User: What surface of the target does this nanobody cover, and how does each swap change the fit? The target is a transglutaminase-like domain-containing protein from the Terrabacteria group.

Target sequence: MNFSIHCRQIEKAKAAYEFVRDEIPHTWDIQSKRVTCHASEVLTYKEGICYAKSNLLAALLRSQGIPTGFCYQRLMLFDTPDKGYCIHALNAVFLQSLNKWIRLDSRGNKTGIDAQFSLDHERLAFHTQQESDEVDYPLIYDKPHPKTMSVLKEHTDAIEMYKHHLPETL

Starting nanobody: EVQLVESGGGLVQAGGSLRLSCAASGSTLSTSLNRWYRQAPGKQRELVASISDGGSIEYVDSVKGRFTISRDNAENTLYLQMNSLKPEDTAVYYCWDLPKGPMLQDYWGQGTQVTVSS

Predicted structure:
């Protein structure tokens, strides 16, 4: 295998990741009511929640021949169990030069969130606390989970959807 | 709803000490990112001190060695111990809370006045 081919694939993966993380605002962060779902919508409207942003990242990476899947976490929506849970979406990416999968979280950075492209130690937007019934689901999906797609397709008000209608478990 | 109530401000002579408290309800501070900010008249609000959910602490350079941020998990209260106070520390001090989780909504207290006279 050519060393320059491996370097370019990693550089392409990092560039696509940083584009989605930094240039596509999270719908909740900008308090938009628009619900985006498919990668083309996210590119057109330049916003999405983590479900839609993970759809875009997968499309961008796959278009470059980089194997990409979907991963999920169950998180407390706020900071206590009695205020509910939600599903958070991120991506898994196969790096040929390392012969391994890594996870990338393109949710978007802000105060309290510092997700990064990292080859050694994962730097995701959130970490799960098992003692609080949060779950880091181990499967890598080849398609977005149906519950995430259904909620995006069933709602037209993203603020209402994010507060009250996100799936709580897979 | 999250509420943050600051107390402990007042008038103090230069070189003196004050301890600010911020009692929280509707949020669990031990799992949050918490900060103290301050705003002097005519100035922008500035970060003073920060404590993460993992307990990592940061200070702005101008207060290092003089101020100490801490948290009491049992009382759900954030503190700022301010020693060796200077007139330039005069400001309204604000408690700030960013609860853990995907909502990522921050909350501000009403502020408490600290006035340091020479």
């Amino acid at each position: 295998m050519n060393f320059s081919i491996h370097c370019r694939q990693i550089e392409k993966a990092k560039a696509a990741y940083e584009f989605v993380r930094d240039e596509i605002p999270h719908t909740w962060d900008i308090q938009s009511k628009r619900v985006t779902c498919h990668a083309s919508e996210v590119l057109t409207y330049k916003e999405g929640i983590c479900y839609a942003k993970s759809n875009l990242l997968a499309a961008l990476l796959r278009s470059q021949g980089i194997p990409t899947g979907f991963c999920y976490q169950r998180l407390m929506l706020f900071d206590t169990p009695d205020k509910g849970y939600c599903i958070h979406a991120l991506n898994a990416v196969f790096l040929q030069s390392l012969n391994k999968w890594i996870r990338l979280d393109s949710r978007g950075n802000k105060t309290g969130i510092d997700a990064q492209f990292s080859l050694d130690h994962e730097r995701l937007a959130f970490h799960t606390q098992q003692e609080s019934d949060e779950v880091d689901y181990p499967l890598i999906y080849d398609k977005p989970h149906p519950k995430t797609m259904s909620v995006l397709k069933e709602h037209t008000d993203a603020i209402e959807m994010y507060k009250h209608h996100l799936p709580e478990t897979l | 709803e999250v509420q943050l109530v600051e107390s402990g401000g007042g008038l103090v002579q230069a070189g003196g000490s004050l301890r600010l408290s911020c009692a929280a309800s509707g949020s669990t501070l031990s799992t949050s990112l918490n900060r103290w900010y301050r705003q002097a008249p005519g100035k922008q609000r500035e970060l003073v001190a920060s404590i993460s959910d993992g307990g990592s602490i940061e200070y702005v350079d101008s207060v290092k060695g003089r101020f100490t941020i801490s948290r009491d998990n049992a009382e759900n209260t954030l503190y700022l111990q301010m020693n060796s106070l200077k007139p330039e520390d005069t400001a309204v001090y604000y408690c700030w809370d960013l609860p853990k989780g995907p909502m990522l909504q921050d909350y501000w207290g009403q502020g408490t006045q600290v006035t340091v006279s020479s």

Advisor: The site in question is mostly loops, with some strand and helix, and mixes aromatic, aliphatic and charged side chains. Every structure and every verdict on binding here is computed, not measured. The starting nanobody has no reliable placement on the target. Numbering is sequential along each chain, with no antibody scheme. Swaps are always in the binder, and each mutant is built on and compared with the running best.

User: The first mutant has p.Pro99Val and p.Lys100Glu, in CDR3. How does it do?

Advisor: It underperforms the start in silico. Valine relaxes proline's backbone restraint and glutamate reverses a charge, but neither design has a dependable pose, so contacts cannot explain the result. The start remains the running best.

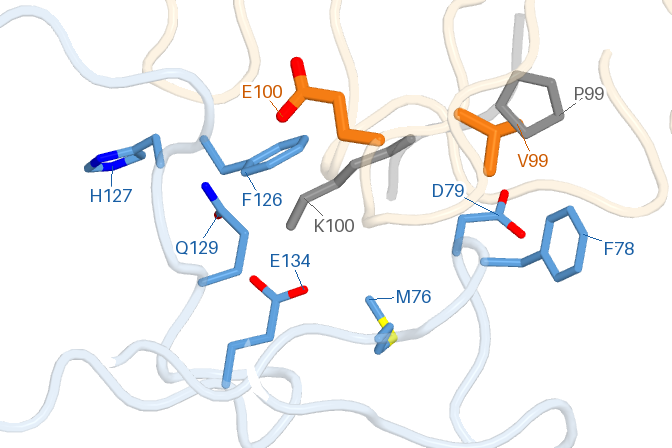
The swaps p.Pro99Val and p.Lys100Glu near target Phe78, Phe126 and His127, with old side chains gray, new ones orange and target residues blue. In every panel, a dashed line is a polar contact in that particular model; the text follows the consensus of the predictions, so the two can differ.

User: What about p.Leu33Ile in CDR1, with p.Met103Leu and p.Leu104Gly in CDR3?

Advisor: The calculation disfavors this mutant. Two hydrophobic side chains change shape and a third disappears. With the placement still uncertain, no one swap can be blamed, and none is kept.

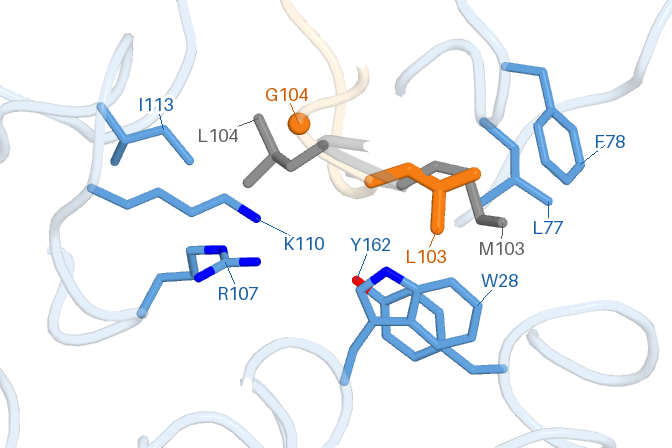
The swaps p.Met103Leu and p.Leu104Gly near target Trp28, Leu77 and Lys110.

User: And p.Lys100Gln alone?

Advisor: Predicted affinity increases greatly. The nanobody now adopts a well-defined pose, in which its Gln100 rests against target Phe126 and His127 and hydrogen-bonds to the His127 backbone. A neutral amide probably suits this spot because it can form hydrogen bonds without bringing a charge against the target's rings. This mutant becomes the running best.

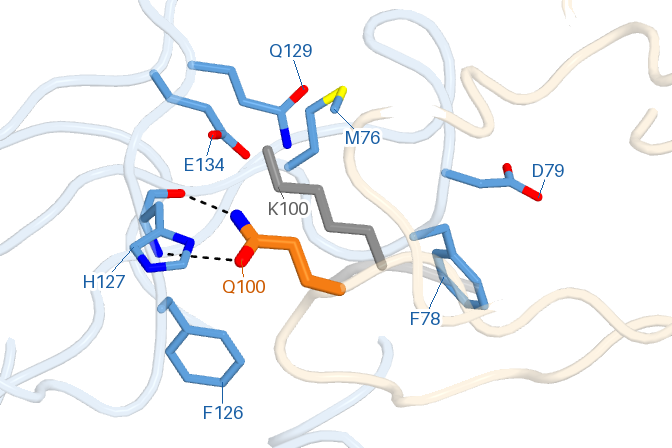
The swap p.Lys100Gln near target Phe78, Phe126 and His127.

User: What does p.Leu104Gly do by itself?

Advisor: The modelled interface is about as good as before. Binder Leu104 lies against target Lys110 and Ile113, whereas glycine only grazes target Leu77. The binder also loses the Glu1 salt bridge to Lys83, the Val2 contact with Asp79 and the Thr31 hydrogen bond to Gln129. In exchange, its Pro102 meets target Phe126 and its Met103 meets Lys163. Gains and losses seem to cancel, and the running best stands.

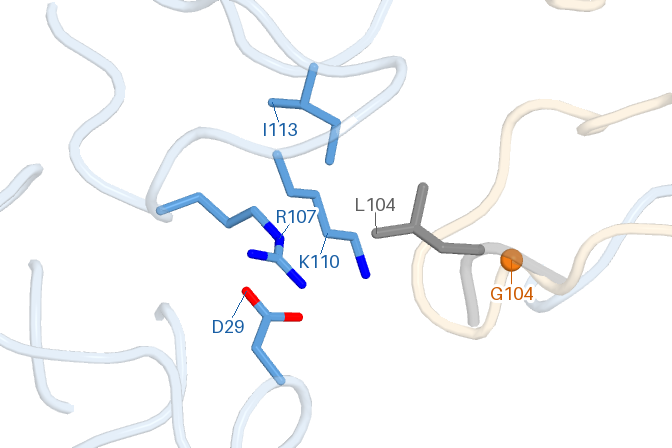
The swap p.Leu104Gly near target Arg107, Lys110 and Ile113.

User: Next come p.Asp53Ser in CDR2, with p.Gln100Lys and p.Gln105Phe in CDR3.

Advisor: This mutant is far inferior by the score, and is dropped. Binder Asp53 and Gln100 both hydrogen-bond to target His127 in the running best, while Gln105 has no lasting contact. After the swaps, no reliable pose remains. Restoring lysine is a plausible cause, but the other two changes could matter as much.

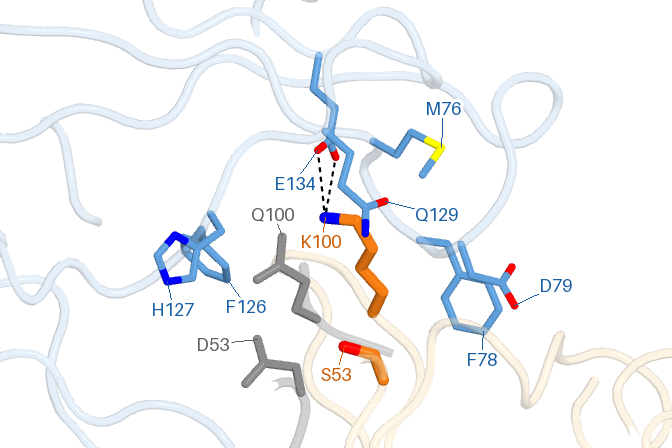
The swaps p.Gln100Lys and p.Asp53Ser near target Phe126, His127 and Gln129.

User: How about p.Gly26Phe in CDR1?

Advisor: The calculation has no real preference. Glycine and phenylalanine alike only brush target Asp79 and Thr80, and binder Glu1 loses its salt bridge to Lys83. The ring apparently finds nothing to fill at this polar edge, and it is not carried forward.

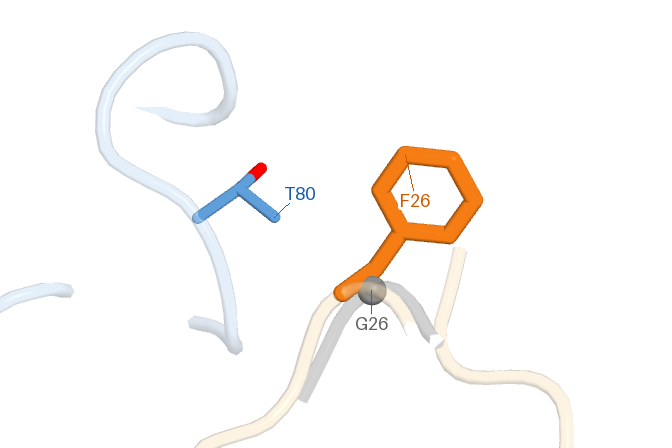
The swap p.Gly26Phe near target Thr80.

User: What if p.Asp53Ser and p.Gln105Phe are made while Gln100 stays?

Advisor: Predicted affinity decreases sharply. The pose again becomes uncertain, so the earlier collapse does not require lysine. Losing the bond from binder Asp53 to target His127 may hurt, or the ring at binder position 105 may fit poorly in this loop. The pair cannot separate these explanations, and the running best is unchanged.

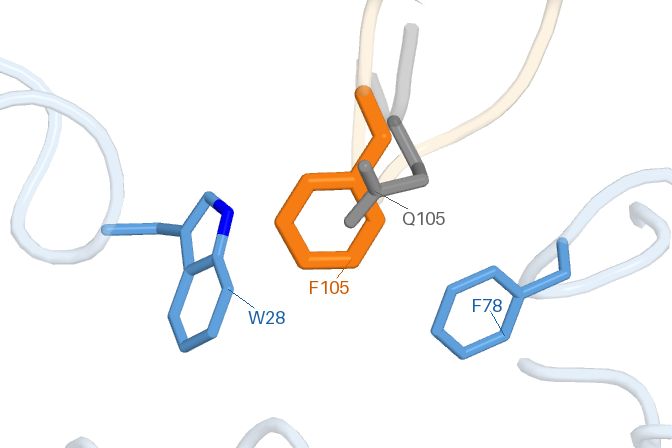
The swap p.Gln105Phe near target Trp28 and Phe78.

User: And p.Leu104Gly together with p.Gln105Phe?

Advisor: The modelled interface improves. The pose shifts, and binder Gly104 trades leucine's contacts with target Lys110 and Ile113 for a backbone hydrogen bond to Lys110. Where Gln105 had no steady partner, Phe105 sits against target Trp28, Asp29 and Gln31.

CDR1 also resettles: binder Thr28 touches target Thr80, and both Thr28 and Thr31 hydrogen-bond to Asp79. The Glu1 salt bridge, the Val2 contact with Asp79 and the Thr31 bond to Gln129 are lost. Since glycine alone changes little in the ranking, its flexibility may help by letting the neighboring ring reach the tryptophan. Both swaps join the running best.

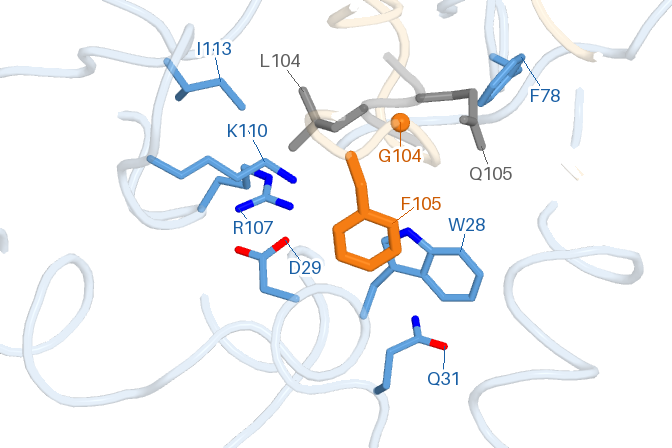
The swaps p.Leu104Gly and p.Gln105Phe near target Trp28, Asp29, Gln31 and Lys110.

User: What happens with p.Ser27Asp in CDR1 and p.Gly101Thr in CDR3?

Advisor: The calculation strongly disfavors them, and neither stays. In the running best, binder Ser27 lies against target Phe78, and Gly101 forms a main-chain hydrogen bond with the same residue. The mutant has no trustworthy placement. A branched side chain could crowd that close backbone pairing, although aspartate also adds a negative charge near target Asp79.

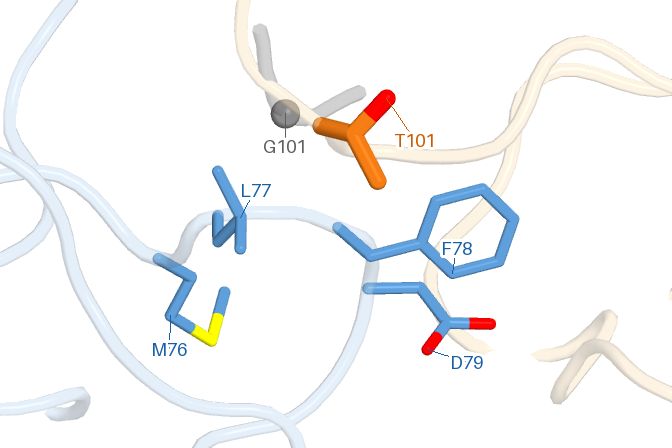
The swap p.Gly101Thr, laid onto the earlier design's pose, near target Met76, Leu77, Phe78 and Asp79.

User: How do p.Asp53Ser and p.Gly54Asp in CDR2 fare with p.Gln100His?

Advisor: This mutant outperforms the running best in silico and replaces it. Since the pose shift, binder Gln100 makes only glancing contact with target Phe78 and Phe126. His100 instead nestles against Met76, Gln129 and Glu134, hydrogen-bonding to the last two. Its ring offers both a flat packing face and polar nitrogens, which plausibly suits this mixed patch.

Binder Ser53 hydrogen-bonds to target Gln129, which Asp53 hardly reaches, while position 54 has no steady contact before or after. Binder Thr28 adds packing and another hydrogen bond to target Asp79, Thr31 gains Met76, and Tyr107 loses Phe78. The credit belongs to the three swaps jointly, though serine is evidently acceptable in this setting.

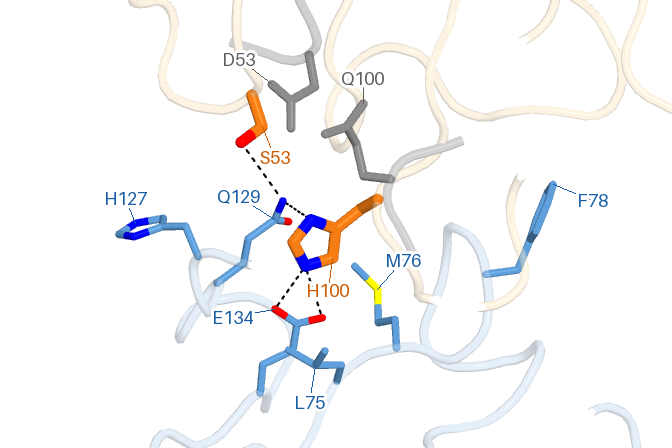
The swaps p.Gln100His and p.Asp53Ser near target Met76, Gln129 and Glu134.

User: What about p.Pro102Trp, in the middle of CDR3?

Advisor: The modelled interface deteriorates severely. Binder Pro102 sits among target Leu75, Leu77, Cys86, Phe126 and Tyr162, with a backbone hydrogen bond to Tyr162. With tryptophan there is no dependable pose. The hydrophobic pocket is probably too small for it, and the loop may also need proline's rigidity. Proline stays.

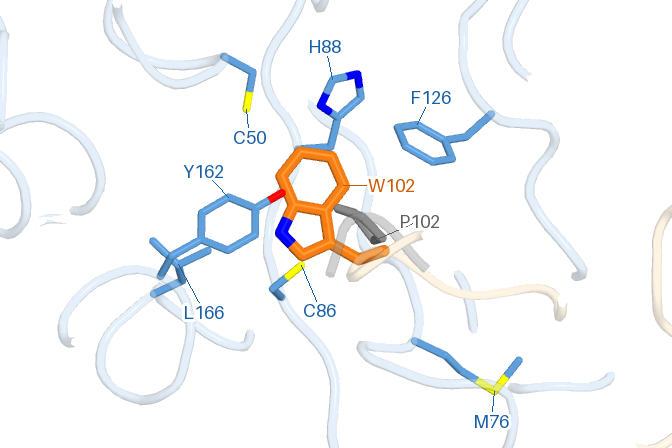
The swap p.Pro102Trp near target Cys86, Phe126 and Tyr162.

User: And p.Leu98Gly with p.Met103Phe, both in CDR3?

Advisor: The pair underperforms by a wide margin in silico and is discarded. Binder Leu98 covers target Gly112. Met103 touches target Trp28, Leu77, Phe78, Tyr162 and Lys163, and its backbone hydrogen-bonds to Trp28 and Leu77. The mutant no longer settles into a clear pose. A rigid ring may not fit where methionine does, or removing leucine may loosen the loop.

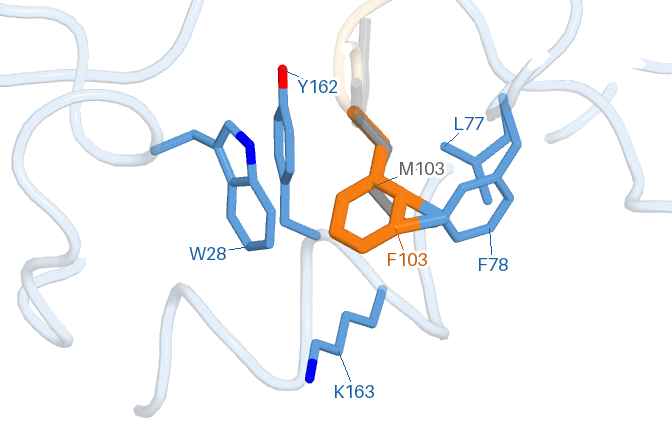
The swap p.Met103Phe near target Trp28, Leu77, Phe78 and Tyr162.

User: What does p.Gly26Gln do?

Advisor: Predicted affinity is essentially unchanged. Either residue merely skims target Phe78, Asp79 and Lys83, and binder Thr28 loses a hydrogen bond to Asp79. Together with the phenylalanine result, this suggests a tolerant position at the rim. The running best keeps glycine.

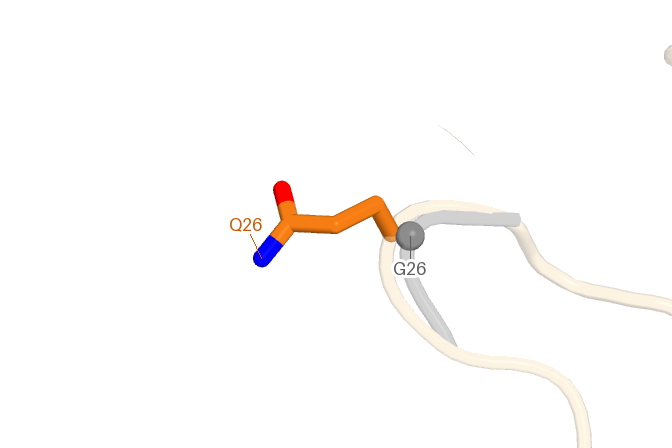
The swap p.Gly26Gln, with no target residue close enough to be drawn.

User: How about p.Ser27Ala, p.Leu98Ile and p.Gly101Ser together?

Advisor: By the score, this mutant is much inferior, and it is set aside. The pose becomes unreliable once these swaps replace binder Ser27, which now just brushes target Asp79, Leu98, which covers Gly112, and Gly101, which pairs with the Phe78 backbone. Both mutants that give position 101 a side chain lose their pose, hinting that glycine is needed. Both also change Ser27, however, so that remains an inference.

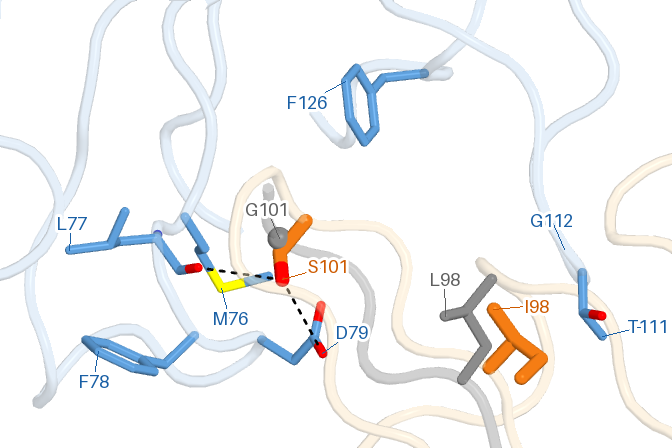
The swaps p.Gly101Ser and p.Leu98Ile near target Leu77, Phe78 and Gly112.

User: And p.Leu33Ala with p.Met103Leu?

Advisor: The mutant performs about equally in silico. Alanine gives up the contact between binder Leu33 and target Gly112. Leu103 keeps all of methionine's packing partners and both backbone hydrogen bonds, and binder His100 gains a bond to the target His127 backbone. In this pose, either aliphatic side chain seems to serve at position 103. The running best is retained.

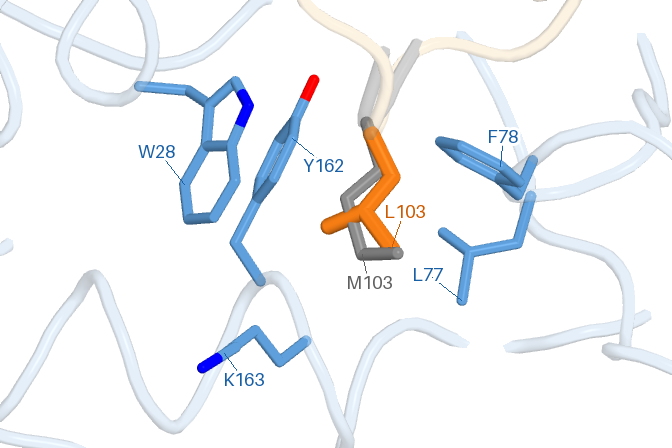
The swap p.Met103Leu near target Trp28, Leu77, Phe78 and Tyr162.

User: What about p.Thr28Pro in CDR1?

Advisor: Predicted affinity decreases. Binder Thr28 hydrogen-bonds to target Asp79 through both its backbone and its side chain. Proline still rests on Asp79 and Thr80, but has neither a backbone NH nor a hydroxyl to donate. Binder Ser27 picks up a bond to Asp79, apparently too little to compensate, so threonine stays.

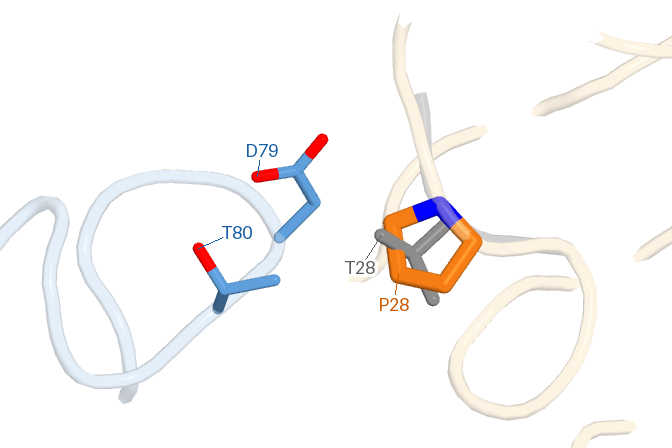
The swap p.Thr28Pro near target Asp79 and Thr80.

User: Which design comes out best overall?

Advisor: It is the one carrying p.Asp53Ser, p.Gly54Asp, p.Lys100His, p.Leu104Gly and p.Gln105Phe relative to the start. The calculation strongly favors it over the starting nanobody and models its interface with confidence.

Final nanobody: EVQLVESGGGLVQAGGSLRLSCAASGSTLSTSLNRWYRQAPGKQRELVASISSDGSIEYVDSVKGRFTISRDNAENTLYLQMNSLKPEDTAVYYCWDLPHGPMGFDYWGQGTQVTVSS

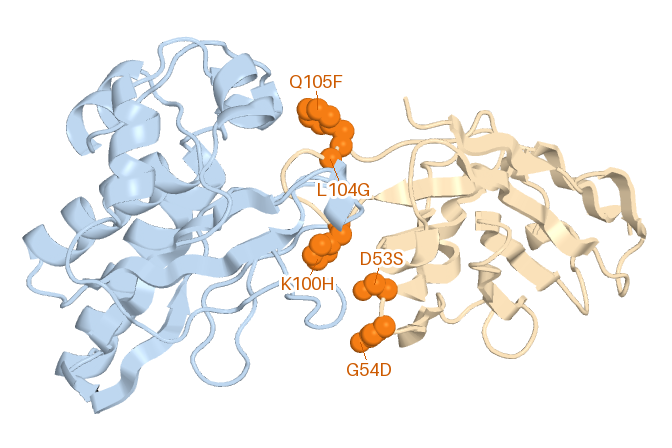
The whole final complex, with the target pale blue, the binder pale orange and side chains that differ from the start as orange spheres.

User: So what does this target want from a binder?

Advisor: The predictions favor a CDR3 that lies closely along target Met76 to Phe78. At binder position 100 they favor a polar residue that can stay neutral, with histidine reaching target Gln129 and Glu134 in the best design. Gly101 pairs with the target backbone, Pro102 fills the hydrophobic pocket by Phe126 and Tyr162, and methionine or leucine at 103 sits between Trp28 and Leu77. Gly104 and Phe105 are favored as a pair, bonding to target Lys110 and packing against Trp28.

Around that core, the models favor hydrogen-bond donors at binder Thr28 and Thr31 for target Asp79, with Ser53 meeting Gln129 and Leu98 covering Gly112. Binder position 26 offers little to gain.

The clearest things to avoid, by prediction, are lysine at binder position 100, tryptophan at 102 and proline at 28. Glutamate at 100, a side chain at 101, phenylalanine at 103 and replacements at 27 or 98 are also suspect, though each appears only alongside other swaps.